Q: The target is an archaeal ArsR family transcriptional regulator: MGQFEVFSFLHKADGWFTSREIAEQLGASLGSVTMSLKKLRESNLIDCRSGPKQNSYVYRGLCGSAAKKKP

The starting antibody Fv, numbered sequentially along each chain, is: VH: EVQLVESGAEVKKPGSSVKVSCKASGYTFEVHSVHWVRQAPGQGLEWMGGITLYNNRIYYAQKFQGRVTITADESTSTAYMELSSLRSEDTAVYYCARLGTGGLLTLYVWGQGTTVTVSS VL: QSALTQPASVSGSLGQSVTISCTGTSSVMGDDSYLSWYQQHPGKAPNLMIYEDIRLSGVSNRFSGSKSGNTASLTISGLQAEDEADYYCSSYDSSRTFVFGGGTKLTVL

This is the structural model for those sequences.
């Protein structure tokens, strides 16, 4: 249970999700999801930005990002 | 716009069951969670349970001891709550609500409520 | 009996400030729990006002939330007649369950 499942979820979903939210959706550990997100972000396969709480981050699939940035 | 529209009011006899529907629109239904909250007349809010649709995981409040069943139909973007073995104290307004995302771990969007009256 | 305790009622005069408390154990008020405040007018669904200390979009800056230890507070300044409503705190945690406080009826004098 790794990068593929996280990638697939984020590219199906519309909107931003925290690592805790992704872990709930996948039924996976927070640590496993966090590592997968790090690898996907470092490979430029997902979007990341600051979340609403201090030191929190939210993630989104690139298809949703591209659609929202349409000129 | 994100909306949750619940089924109409119901009048039920003790010992029967009720199934309330909650139709979602304006978002990707299958990647979110839906929760059910009820409120008896003059009383507070009471959480009954919820479903995480992506993994089909269901959570119930212990008070409802197997009397509540939460389901969903992704093809119609509709969540359901069924409460069995109804008693007069089950008379309440039943709300569905969607758990927020993007770090908003709270009930962000609410249905209009379904009044269920249990009387003999 | 709710695991989150609120006063049954509070009151304040127009233009004054009131504070509504919400107290729980560390299991419902701890670091892996998320606290919210809802406003409910008669006959209406609850309306989310505050998540943690964050005001939701469209919520007046007269409303603020804070938390110290196992007690959260909703403060409403510059009271207006429309603030007369029921107010609920809630907690959500990693067990994916919600707990609601018993509710507080705010009367504006």

A: Every structure and binding outcome discussed here is a computational prediction, not a measurement.

Q: With H: and L: marking the heavy and light chains, and target residues unprefixed, what's the binding verdict on H:E30L/H:G102R?

A: Unfavorable: weaker predicted binding than the starting design. H:E30 in CDR-H1 originally forms a salt bridge with K12, while the backbone of H:G102 in CDR-H3 hydrogen-bonds to W16 and E21. The mutant has no reliable pose. Losing the charge or crowding the loop could be responsible, but this pair cannot separate the two.

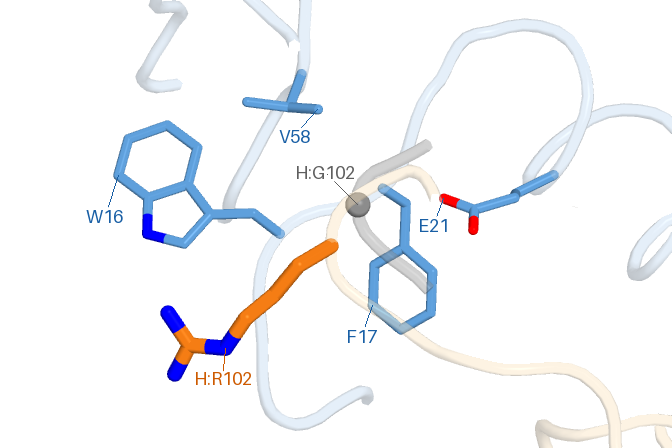
H:G102R is shown with W16, F17, E21 and V58, with the old side chain gray, the new one orange and target residues blue. Dashes in these pictures mark polar contacts in a single prediction; the description keeps to bonds found in a majority of the models.

Q: Does H:Y54H improve recognition of the target?

A: No, predicted recognition worsens. This CDR-H2 tyrosine rests against F9, Q25 and L26, and the histidine mutant cannot be placed with confidence. A smaller, more polar ring probably covers this largely hydrophobic patch less well.

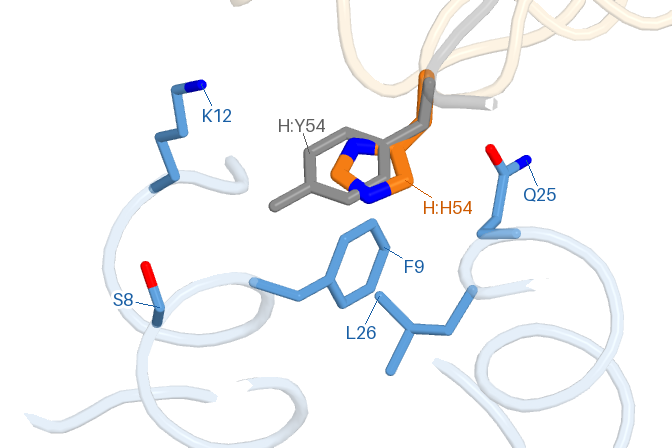
H:Y54H is shown with target residues F9, K12, Q25 and L26.

Q: Would H:L99R disrupt binding?

A: No, it is predicted to enhance binding, and it is carried forward. Leucine at this CDR-H3 position has no consistent target contact, whereas arginine forms a salt bridge with E24, the likely source of the gain. Elsewhere, H:Y54 and H:N55 gain backbone hydrogen bonds to Q25 as H:V31 loses its own. H:T101 also lets go of F17, and H:G102 loses its bond to E21.

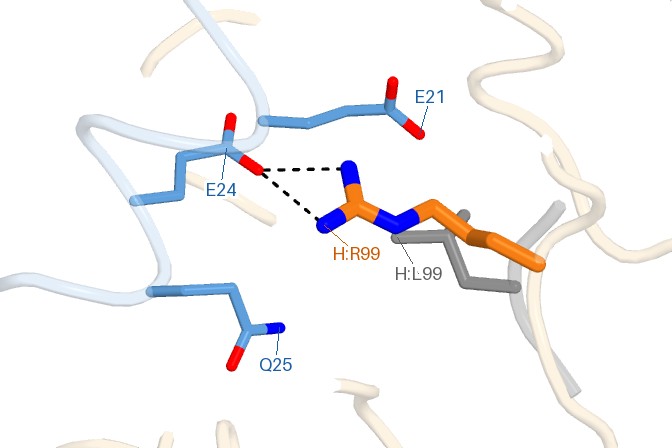
H:L99R is shown with target residues E21, E24 and Q25.

Q: How does H:N55Y compare in affinity with the best design so far?

A: Its predicted affinity falls short. H:N55 in CDR-H2 lies against Q25 and hydrogen-bonds to the backbones of E24 and Q25. Tyrosine trades all this for contact with L26, apparently a poor substitute for polar bonds to the target helix.

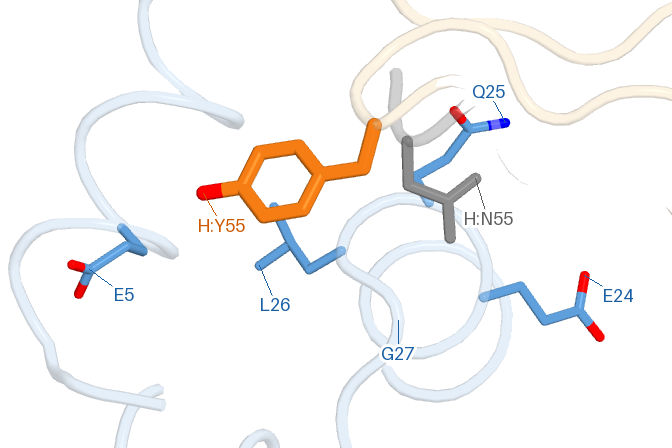
H:N55Y is shown with target residues E24, Q25, L26 and G27.

Q: What's the verdict on H:Y27H?

A: Strongly unfavorable: much weaker predicted binding, with no dependable pose. H:Y27 only grazes D14, so its target contacts don't explain the drop. The tyrosine may instead support the shape of CDR-H1.

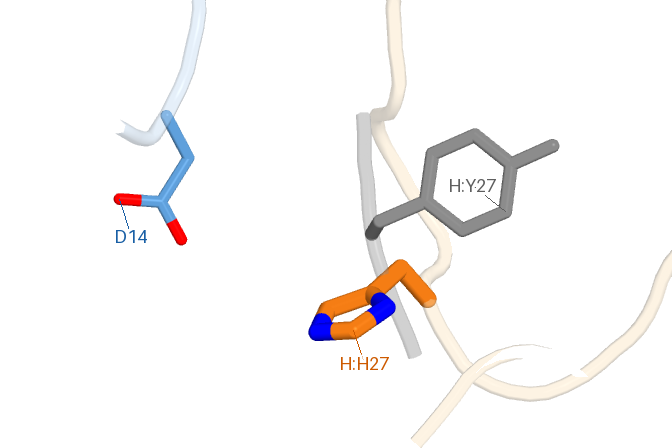
H:Y27H is shown with target residue D14.

Q: Does H:Y54R improve recognition?

A: No, modelled recognition worsens sharply. Tyrosine covers F9, Q25 and L26 while its backbone bonds to Q25, and no convincing pose emerges with arginine. Together with the histidine result, this suggests that the patch prefers a large aromatic ring to a more polar or charged group.

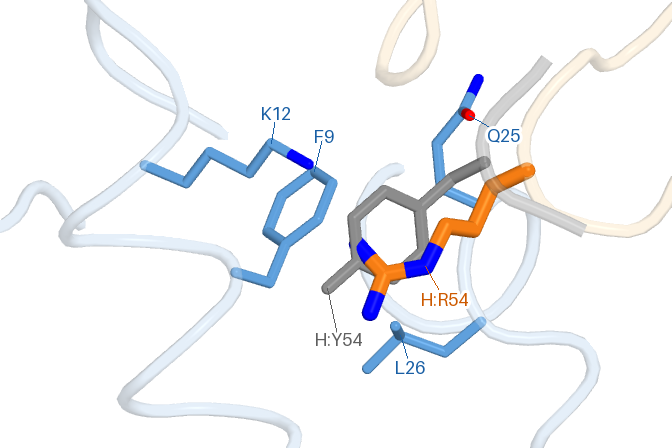
H:Y54R is shown with target residues F9, K12, Q25 and L26.

Q: Would H:T52F disrupt binding?

A: No, computed binding improves, and the mutation joins H:L99R in the best design so far. Threonine at this CDR-H2 site sits against Q25, while phenylalanine spans both E24 and Q25, plausibly covering more of their side-chain carbons. Hydrogen bonds to Q25 also shift: H:H32 gains one through its backbone, H:N55 adds one, and H:S33 loses one.

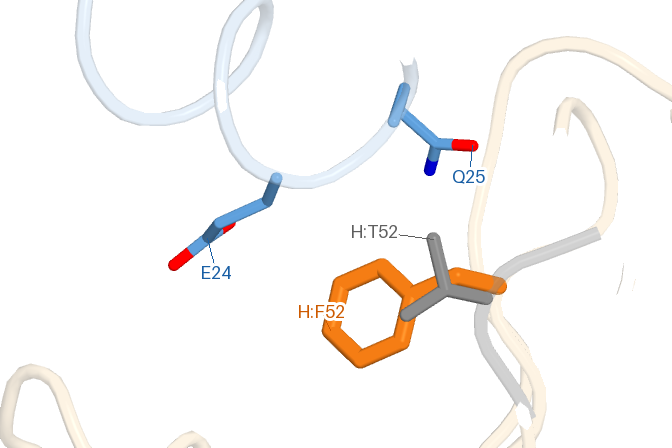
H:T52F is shown with target residues E24 and Q25.

Q: How does H:V31L compare with the best design so far?

A: It falls far short in predicted affinity. H:V31 in CDR-H1 nestles among F9, K12 and A13, and the leucine mutant has no trustworthy placement. Both side chains are hydrophobic, so the likely problem is leucine's extra length or different branching in a snug site.

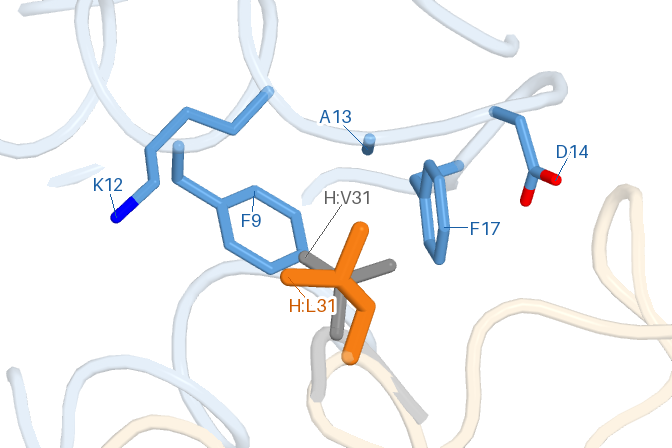
H:V31L is shown with target residues F9, K12, A13, D14 and F17.

Q: What's the binding verdict on H:T101G/L:D93T?

A: Favorable: stronger predicted binding, so both mutations are kept. H:T101 in CDR-H3 only brushes W16, and glycine brushes W16 and E21. In CDR-L3, L:93 bonds to R20 through its backbone with either side chain. The new packing appears elsewhere, between L:I54 and K53 and between L:Y92 and E24. The loops may settle more comfortably, but neither mutation can be credited alone.

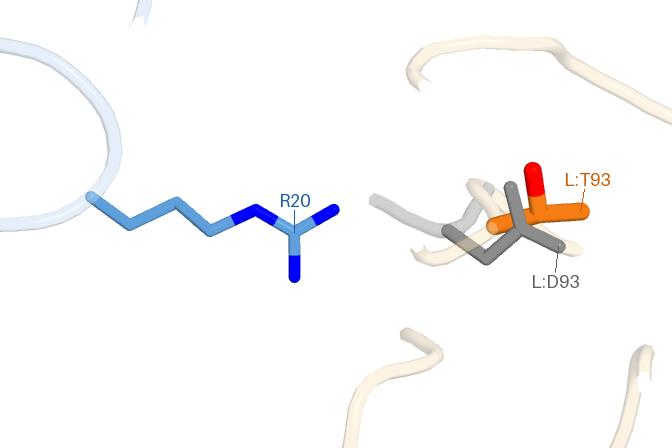
L:D93T is shown with target residue R20.

Q: Does H:H32Y improve recognition?

A: No, recognition is predicted to worsen. H:H32 in CDR-H1 leans on F17 and bonds to Q25 through its backbone. Tyrosine keeps the F17 contact but loses that bond, perhaps because the larger ring displaces the loop. H:N55 picks up contact with L26, while L:I54 parts from K53.

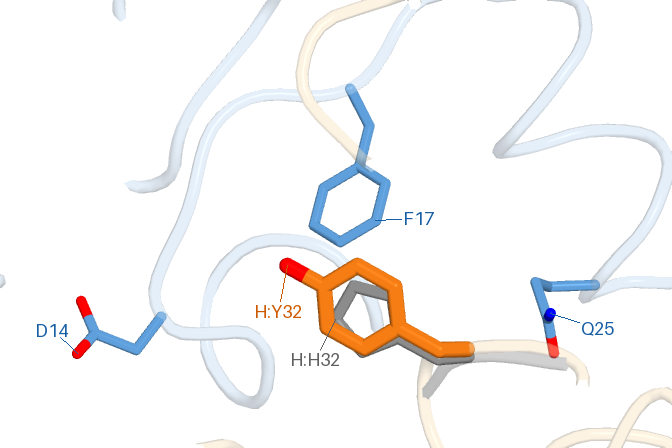
H:H32Y is shown with target residues D14, F17 and Q25.

Q: Would H:S33Y/H:I58T disrupt binding?

A: Yes, modelled binding is severely disrupted, leaving the pose uncertain. Beforehand, H:S33 in CDR-H1 just reaches Q25, and H:I58 in CDR-H2 has no stable target contact. Tyrosine might crowd the interface, or threonine might unsettle its loop, but their effects cannot be told apart.

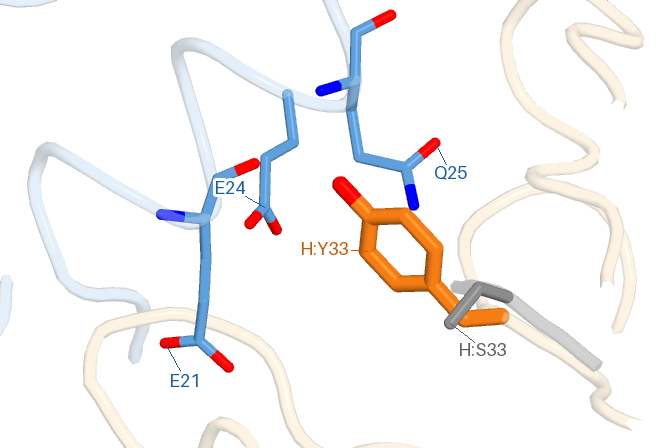
H:S33Y is laid onto the earlier design's pose, with target residues E21, E24 and Q25.

Q: How does H:H32F compare with the best design so far?

A: Its computed affinity is far lower. Like tyrosine, phenylalanine retains the F17 contact and loses the backbone bond to Q25, and here H:V31 also loses contact with K12. Histidine's compact, polar ring seems to fit better than either larger ring, though the contacts don't clearly explain why phenylalanine's penalty is larger.

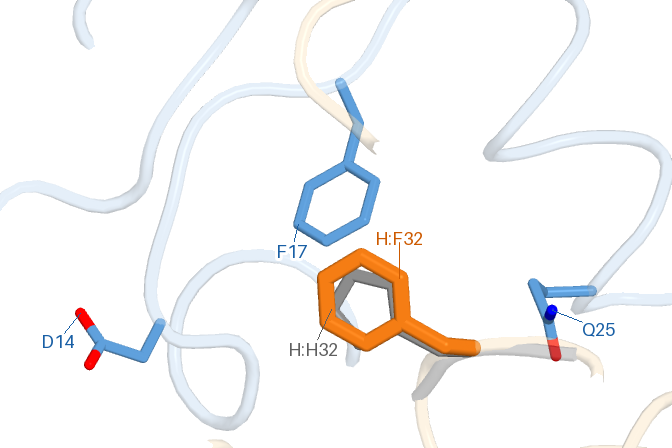
H:H32F is shown with target residues D14, F17 and Q25.

Q: What's the verdict on H:G102R alone?

A: Strongly unfavorable: binding is expected to be much weaker. The backbone-to-backbone bond with W16 survives, but arginine brings a positive charge close to the target's R49, making repulsion a likely cause. This mutation may also have hurt the earlier double mutant, although the background differs.

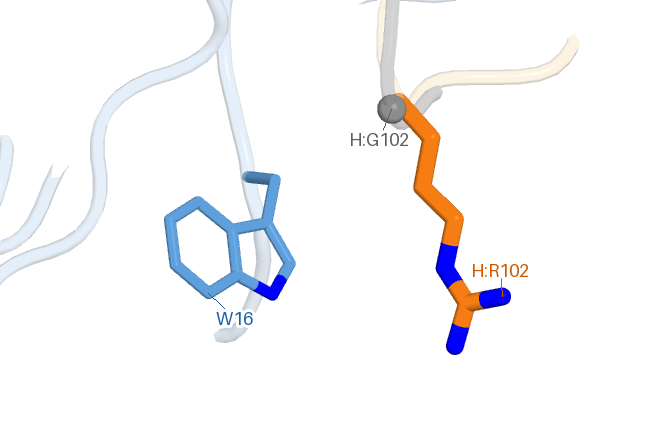
H:G102R is shown with target residue W16.

Q: Does H:L53Y improve recognition?

A: No, predicted recognition declines. The backbone of H:L53 in CDR-H2 bonds to Q25, whereas tyrosine makes no lasting target contact. The H:H32 bond and H:F52 packing with Q25 disappear too, as does the H:V31 contact with K12. The bulkier residue may disturb both neighboring loops.

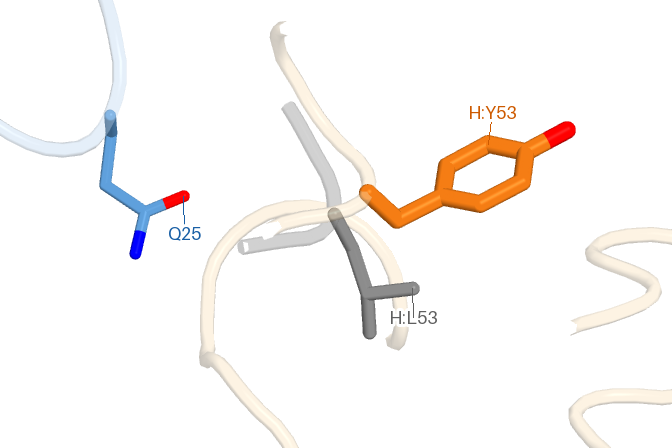
H:L53Y is shown with target residue Q25.

Q: Would H:L105S disrupt binding?

A: No, predicted binding looks undisturbed, but without a clear gain leucine stays. Both residues touch E21 from CDR-H3, and serine adds a hydrogen bond to it. H:N55 also gains contact with L26, and L:Y51 with K53. These additions may simply offset the loss of hydrophobic surface.

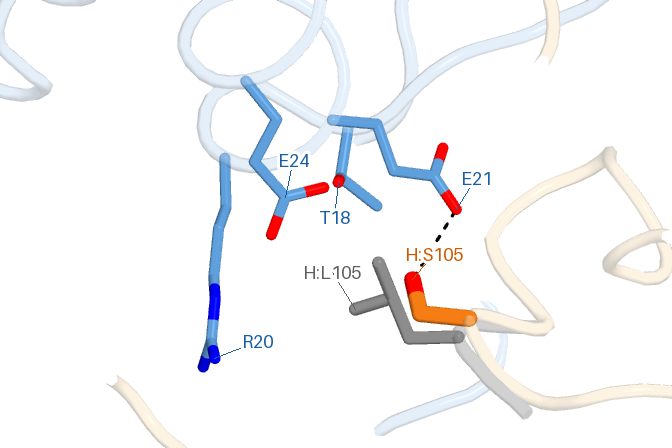
H:L105S is shown with target residues T18, R20, E21 and E24.

Q: How does H:R99S compare with the best design so far?

A: It falls far below it in predicted affinity. The salt bridge to E24 vanishes, and the short, neutral serine makes no consistent contact in its place. H:N55 gains contact with L26 and L:I54 loses K53, but the missing charge pair is the likeliest cause.

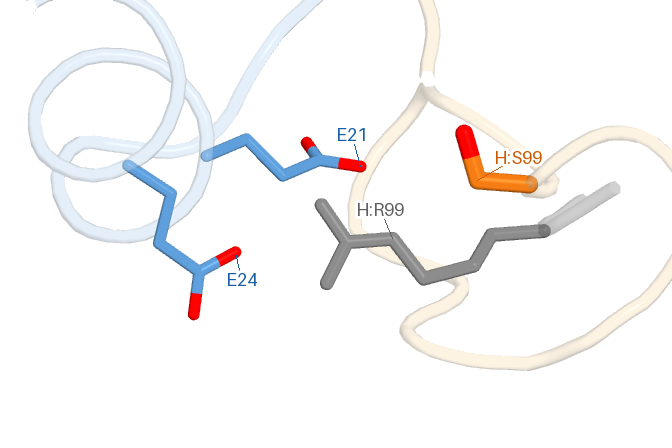
H:R99S is shown with target residues E21 and E24.

Q: What's the verdict on the reversion H:R99L?

A: Unfavorable: weaker computed binding. Leucine only skims E24 and cannot form the salt bridge. H:G102 also loses its backbone bond with W16, although H:L104 gains contact with P52. Both neutral replacements thus point to the value of a long, positive side chain here.

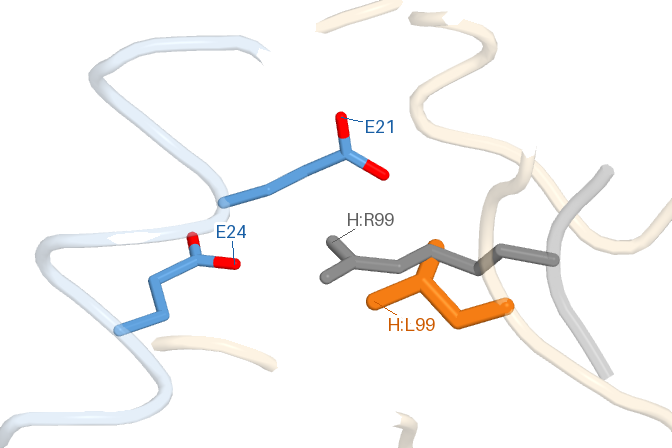
H:R99L is shown with target residues E21 and E24.

Q: Which design is best overall?

A: It is the one carrying H:T52F/H:L99R/H:T101G/L:D93T. It is predicted to bind far better than the starting design, with moderate confidence in the modelled interface.

Its sequence is: VH: EVQLVESGAEVKKPGSSVKVSCKASGYTFEVHSVHWVRQAPGQGLEWMGGIFLYNNRIYYAQKFQGRVTITADESTSTAYMELSSLRSEDTAVYYCARRGGGGLLTLYVWGQGTTVTVSS VL: QSALTQPASVSGSLGQSVTISCTGTSSVMGDDSYLSWYQQHPGKAPNLMIYEDIRLSGVSNRFSGSKSGNTASLTISGLQAEDEADYYCSSYTSSRTFVFGGGTKLTVL

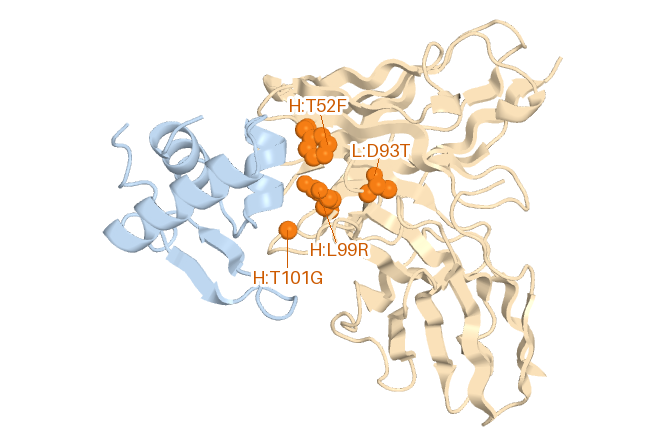
The whole final complex is shown with the target pale blue, the binder pale orange and side chains that differ from the start as orange spheres.

Q: What does this target want from a binder?

A: The predictions favor a close fit around the helical stretch from R20 to L26. At E24, they favor arginine at H:99 for a salt bridge and phenylalanine at H:52 for packing, with L:Y92 and L:R96 alongside. Q25 gathers backbone hydrogen bonds from H:H32, H:L53, H:Y54 and H:N55, so preserving loop shape appears important. Around F9, the preferred residues are a compact valine at H:31 and an aromatic tyrosine at H:54.

Further out, H:E30 pairs with K12, L:E52 pairs with K53, and the light chain surrounds R20, though no mutant isolates these contacts. Glycine is favored at H:102, where the backbone meets W16. H:T101G and L:D93T are supported only as a pair, while H:105 accepts leucine or serine beside E21.

The predictions argue against neutral replacements at H:99, positive charge at H:54 or near R49, histidine in place of H:Y27 or H:Y54, and bulkier side chains at H:31, H:32, H:53 and H:55.